# Varying a minibinder against LpqT

The binder covers a stretch of β-sheet on the putative lipoprotein LpqT of Mycobacterium leprae, along with the helices and loops that border it. This surface mixes hydrophobic side chains with polar and charged ones. All structures and binding outcomes here are computed, and none comes from an experiment.

Target sequence: CGTKTPDYQLILSKSSTTTTTTPDKPIPLPQYLESIGVTGQQVAPSSLPGLTVSIPTPPGWSPYSNPNITPETLIIAKSGKYPTARLVAFKLRGDFDPTQVIKHGNDDAQLFENFRQLDVSTANYNGFPSAMIQGSYDLEGRRLHAWNRIVIPTGPPPSKQQYLVQLTITSLANEAVAQSNDIEAIIRGFVVAPK

Starting binder sequence: SREEVRERVLKKHNISLLVYLFLAQWVFVDVIFKNEDADDDDGDGKLDPEQLMEIIAMLVVKLLKKYRGEEN

Predicted complex (target, then binder):
């Protein structure tokens, strides 16, 4: 839970050469999963046995749907536009080490043009392996800001079923400061926990 | 059906279902919102669901090519 409001103005203007530990060759997360024989089926976040996965809906936001959005995807949007929050869950099958999967958890964000990282973490989330990245990027003529978190929770015995949960909060980059209270409310209220 | 359209598009672009489901999440809202904005003025700019999925799949392919550093 964050007690600070990020300085979203820096998202647009911050230009820095950051010395980072370069991970092994970046691999889009789904390609990594396939390379180790892991498959996934999208399931509704509300339907995970033994786990609670949810986000709050701030005032002024409402569920958003469209024929191209699968019914298992939860989207809320403010006034039917950006900003949006997208919550998805996948039931994973196969043997894997969640800590190795998480090493690739932020690789997808880095595929986008002119991606500029603002924040990153691989700390566990409520005891589950997790990866978070926040940054801005270009997409099809727009500059966007995203906060993204992947969590790999394990359901209760006997199955100990593993899932991948992803929350993505997206805004127009030049509006991220104005929307920061709502964005932080969703972040603070994001639940991935045993029932 | 939505699943039949998806299978057809993914086969056309040689993209696995898992790759699509993960990467499309980053782009489909932008595609959908632009299509809805076109709807405000007239119907000429509207795309049906299969056409939108084609655009999304093409963007996913573009991201994969960029990741691999390939032009071939």
């Amino acid at each position: 839970c964050g007690t600070k409001t990020p300085d979203y103005q820096l998202i647009l203007s911050k230009s820095s050469t950051t010395t980072t530990t370069t991970p092994d060759k970046p691999i889009p997360l789904p390609q990594y999963l396939e390379s180790i024989g892991v498959t996934g089926q999208q399931v509704a976040p509300s339907s995970l046995p033994g786990l609670t996965v949810s986000i709050p809906t701030p005032p002024g936001w409402s569920p958003y749907s469209n024929p191209n959005i699968t019914p298992e995807t939860l989207i809320i949007a403010k006034s039917g536009k950006y900003p949006t929050a997208r919550l998805v869950a996948f039931k994973l099958r196969g043997d894997f080490d969640p800590t190795q999967v998480i090493k690739h958890g932020n690789d997808d964000a880095q595929l986008f043009e002119n991606f500029r990282q603002l924040d990153v973490s691989t700390a566990n989330y409520n005891g589950f392996p997790s990866a978070m990245i926040q940054g801005s990027y270009d997409l099809e003529g727009r500059r966007l800001h995203a906060w993204n978190r992947i969590v790999i929770p394990t359901g209760p015995p006997p199955s100990k079923q593993q899932y991948l949960v992803q929350l993505t909060i997206t805004s127009l980059a030049n509006e991220a400061v104005a929307q920061s209270n709502d964005i932080e409310a969703i972040i603070r209220g994001f639940v991935v926990a045993p029932k | 059906s939505r699943e039949e359209v998806r299978e057809r598009v993914l086969k056309k672009h040689n993209i696995s279902l898992l790759v699509y489901l993960f990467l499309a999440q980053w782009v489909f809202v932008d595609v959908i919102f632009k299509n809805e904005d076109a709807d405000d003025d007239d119907g000429d700019g509207k795309l049906d669901p299969e056409q939108l999925m084609e655009i999304i799949a093409m963007l996913v392919v573009k991201l994969l090519k960029k990741y691999r550093g390939e032009e071939n």

The binder has 72 residues and meets the target mainly through its second helix, with support from its third. Each step applies swaps to the running best, initially the starting binder, and is compared with it.

1. What happens with S16F/W26S/D30M/F33W? The design ranks far worse and is dropped. Beforehand, binder loop residue S16 hydrogen-bonds to target E34. On helix 2, W26 rests against target A109, F112 and N148, D30 pairs with target R142, and F33 lies against target Y64 and Y82. The variant cannot be placed reliably, so its contacts are unknown. Losing the large tryptophan ring is a plausible cause, but no swap is tested alone.

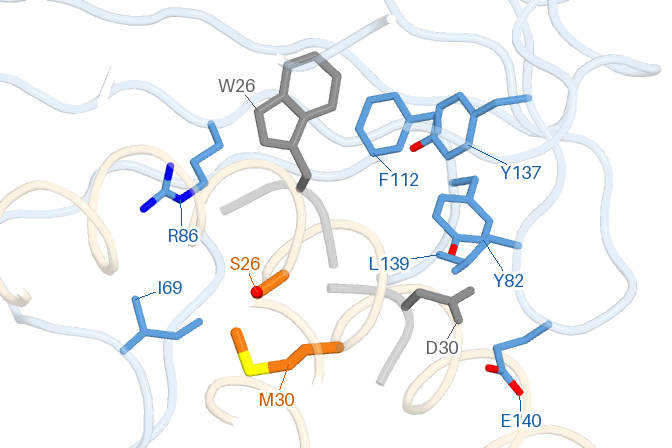
W26S and D30M, with old side chains in gray and new ones in orange, near target residues in blue, including Y82, F112 and L139. Only one of the repeated predictions is pictured each time, with dashes for its possible hydrogen bonds; the description keeps to bonds found in a majority of the models.

2. How does R2P/V19T/I55K fare? It ranks better and becomes the running best. On binder helix 2, T19 keeps valine's contact with target P30 and adds hydrogen bonds to target Q31 and E34. On helix 3, K55 forms a salt bridge with target E140, where isoleucine had no lasting partner. In helix 1, P2 gives up arginine's hydrogen bond to the backbone of target P67. The new polar pairings probably help, though their shares cannot be separated.

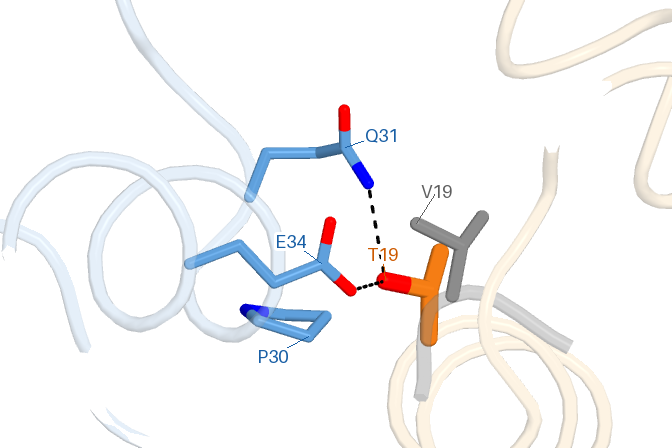
V19T beside target P30, Q31 and E34.

3. Does F22I/W26P/V29I/L59I change the ranking? Hardly, and the running best stays. Binder I22 keeps target P30 and L164 within reach, I29 retains target R86, and I59 touches target E140 as leucine did. Binder P26 still meets target F112 and Y137 but loses tryptophan's other partners. Since proline also tends to disrupt helices, the contacts do not readily explain the level result.

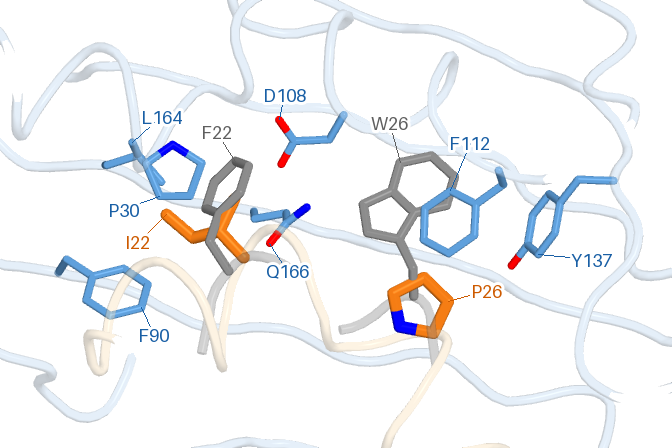
F22I and W26P with target P30, F90, F112, Y137 and L164.

4. What comes of F22I/Q25S? Computed binding goes up slightly, and both helix 2 swaps carry forward. Binder I22 gives up the ring's contacts with target L29, D108 and I150, but reaches target F90 and makes a backbone hydrogen bond to target Q166. Binder S25 loses glutamine's contact with target V88 while hydrogen-bonding to target R86 and Q166. Smaller side chains may let the helix settle against the sheet, but neither swap can take the credit alone.

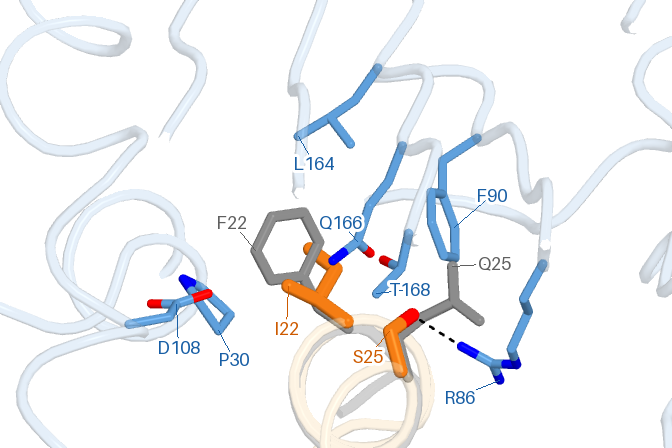
F22I and Q25S with target P30, R86, F90, Q166 and T168.

5. Where does S25L/D30I/F33D land? It ties with the running best, more or less, and is not kept. Binder L25 trades serine's side-chain hydrogen bonding for packing against target V88 and Q166. Binder I30 loses the salt bridge to target R142, while D33 forms bridges to target K81 and R142 at the expense of much of phenylalanine's packing. These gains and losses may cancel.

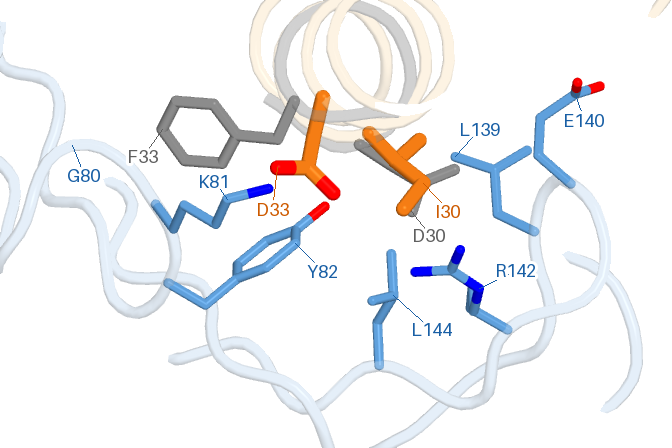
D30I and F33D near target K81, Y82, L139 and R142.

6. What does L59I do by itself? Computed binding is essentially unchanged, so leucine stays. Either side chain at this helix 3 position lies against target E140. They are equal in size and similarly hydrophobic, and where they branch appears to matter little here.

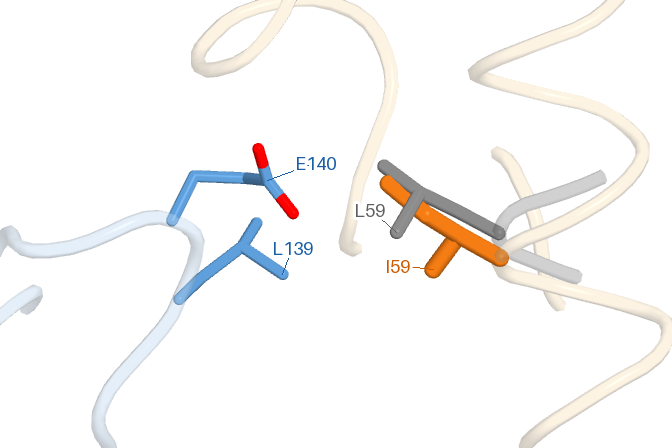
L59I beside target L139 and E140.

7. How does I22F/F33Y/E36M compare? It is about equal by the score and is set aside. Binder F22 regains target L29, D108 and I150. Farther along helix 2, Y33 adds hydrogen bonds to target T84 and the backbone of target K81, while M36 replaces glutamate's hydrogen bond to target Y64 with simple packing. The added contacts bring no net benefit in this combination.

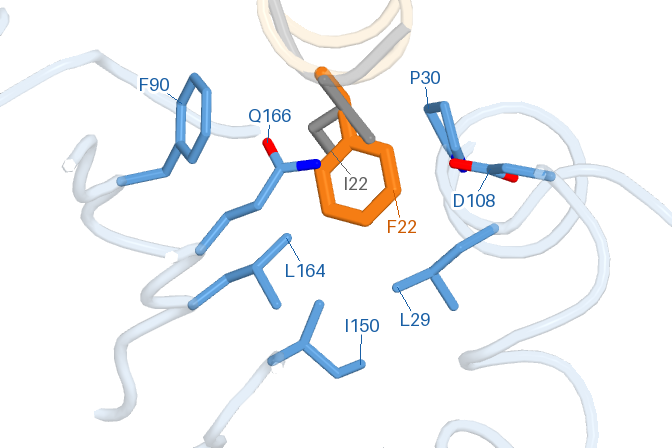
I22F among target L29, P30, D108, I150 and L164.

8. What is the effect of S25W/V27F? Computed binding goes down, and the running best stands. Both swaps add bulk to helix 2. Binder F27 touches target F112 and L139, just as valine did. Binder W25 spreads across target T73, L87 and V88 and hydrogen-bonds to target T168, but nearby binder L21 loses its contacts with target Q42 and R86. The larger rings may shift the helix from a more favorable seat.

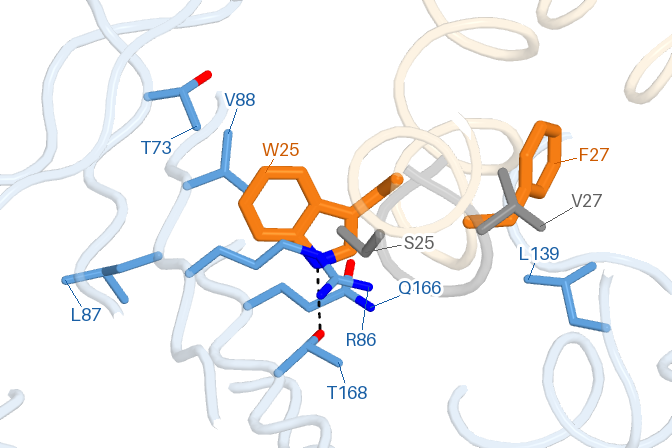
S25W and V27F with target T73, R86, V88, L139 and T168.

9. And K34A alone? It is slightly superior by the score and joins the running best. On binder helix 2, lysine hydrogen-bonds to the backbone of target E140 but sits close to the positive charge of target R142. Alanine simply rests against that glutamate. Relief of repulsion is a reasonable explanation, although contacts around target R86 also rearrange.

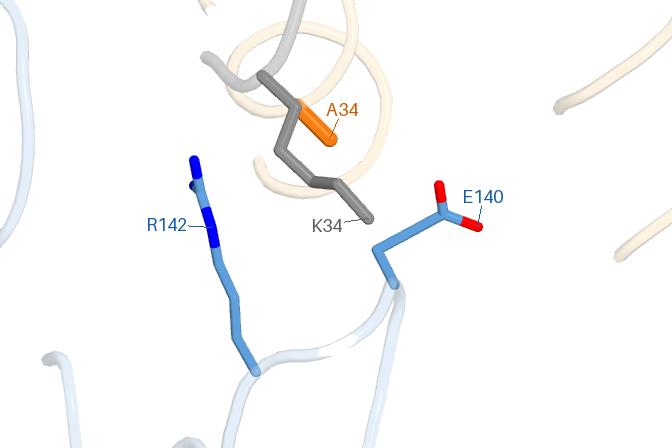
K34A beside target E140 and R142.

10. What follows from S16R/L21D/F33V/Y67F? The ranking barely moves, and nothing carries forward. In the binder's loop, R16 turns serine's hydrogen bond with target E34 into a salt bridge. Meanwhile, binder D21 loses target Q42, V33 loses target Y64 and T84, and F67 on helix 3 keeps only target P28. The new charge pair may offset the thinner packing.

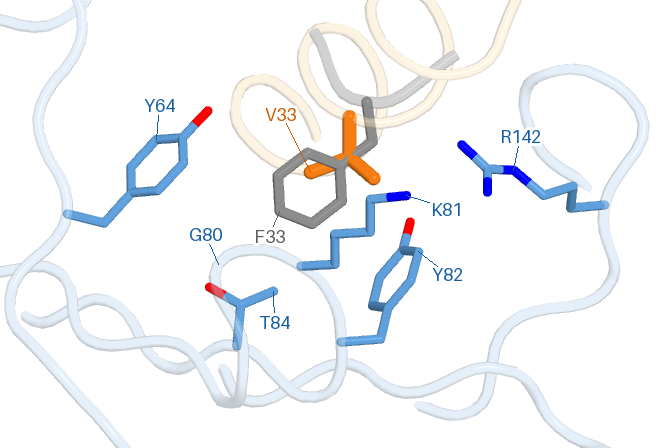
F33V with target Y64, K81, Y82 and T84.

11. How does S25Q/F28I/D30G/A34K turn out? It ranks slightly better and becomes the running best, returning binder positions 25 and 34 to their starting residues. Q25 lies against target V88 and Q166, and K34 recovers both its hydrogen bond to target E140 and its closeness to target R142. Binder I28 keeps target I69 but loses target I75 and R86. G30 gives up aspartate's hydrogen bond to target Y82 and only grazes the surface. Trimming positions 28 and 30 may help their neighbors fit, since binder W26 gains target I133 and V29 gains target T170, but no single cause is isolated.

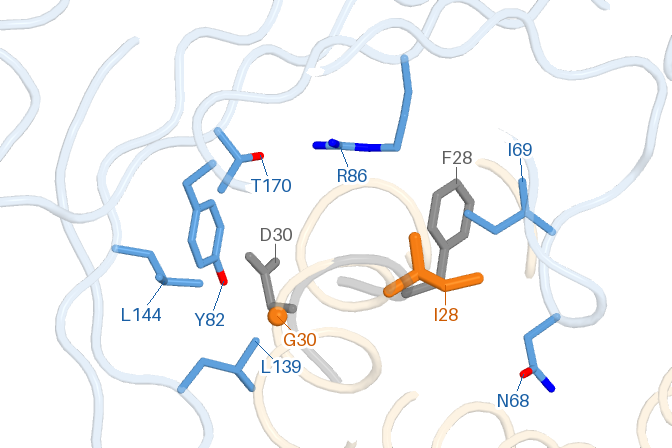
D30G and F28I near target I69, Y82, R86 and L139.

12. Does L18M/V27I/P49N/N72Q make a difference? Computed binding holds roughly steady, and the swaps are left behind. On binder helix 2, M18 extends beyond target F90 to target T39, G40 and L92, while I27 keeps valine's partners. On helix 3, N49 preserves proline's backbone hydrogen bond to target N68, and the binder's terminal residue 72 remains without a stable contact. Most interactions are conserved, which fits the result.

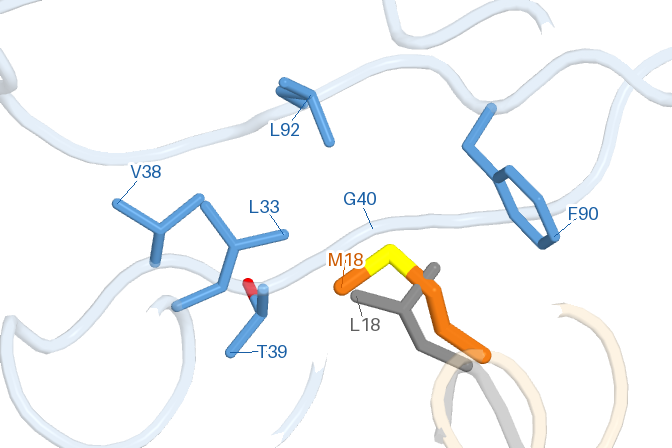
L18M with target T39, G40, F90 and L92.

13. What about K34D/P49D/N72Q? It ranks about level, leaving the running best in place. Binder D34 forms a salt bridge with target R142 but now sits near the negative charge of target E140, apparently exchanging one repulsion for another. Binder D49 keeps the backbone hydrogen bond to target N68, and Q72 finds no lasting partner.

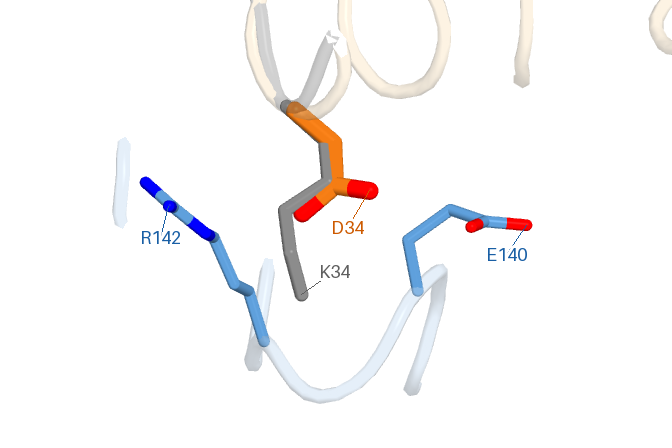
K34D beside target E140 and R142.

14. Where does F33N/N72Q rank? It is on a par by the score and is not adopted. Binder N33 loses the ring's contacts with target Y64 and T84 but stays against target K81 and Y82. Its new hydrogen bond to that lysine's backbone may compensate. Binder Q72 again makes no persistent contact.

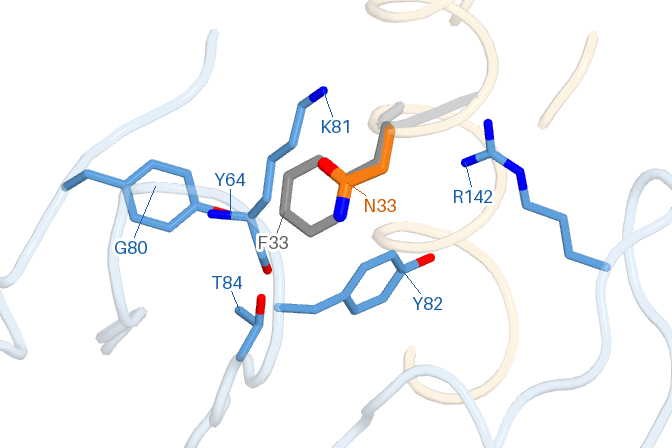
F33N with target Y64, K81, Y82 and T84.

The overall best is the design from step 11, which ranks far better than the start and differs from it by R2P/V19T/F22I/F28I/D30G/I55K.

Final binder sequence: SPEEVRERVLKKHNISLLTYLILAQWVIVGVIFKNEDADDDDGDGKLDPEQLMEKIAMLVVKLLKKYRGEEN

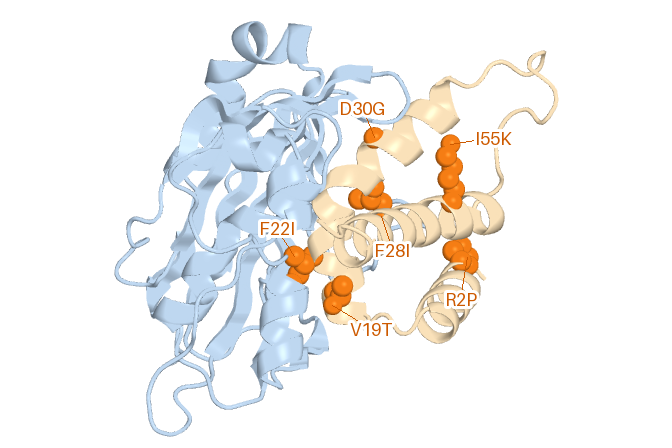
The whole final complex, with the target in pale blue, the binder in pale orange and side chains that differ from the start as orange spheres.

What does this target want from a binder? The predictions favor a helix that lays hydrophobic side chains across the sheet and its borders. Binder L18, L21 and I22 gather around target F90, while binder L23, W26 and V27, backed by L63, cover target L111 and F112. At binder position 25, glutamine or serine suits the polar patch around target R86 and Q166. Polar partners at the edges belong to a favored combination: binder T19 near target Q31 and E34, and binder K55 opposite target E140.

Binder positions 30 and 33 accept varied side chains in the combinations tried, and either charge at position 34 meets a like charge on the target. The predictions argue against large aromatic rings at binder positions 25 and 27 together, and against S16F/W26S/D30M/F33W as a set. Keeping the broadly packed binder W26 is the cautious choice, although a variant with proline there holds its rank.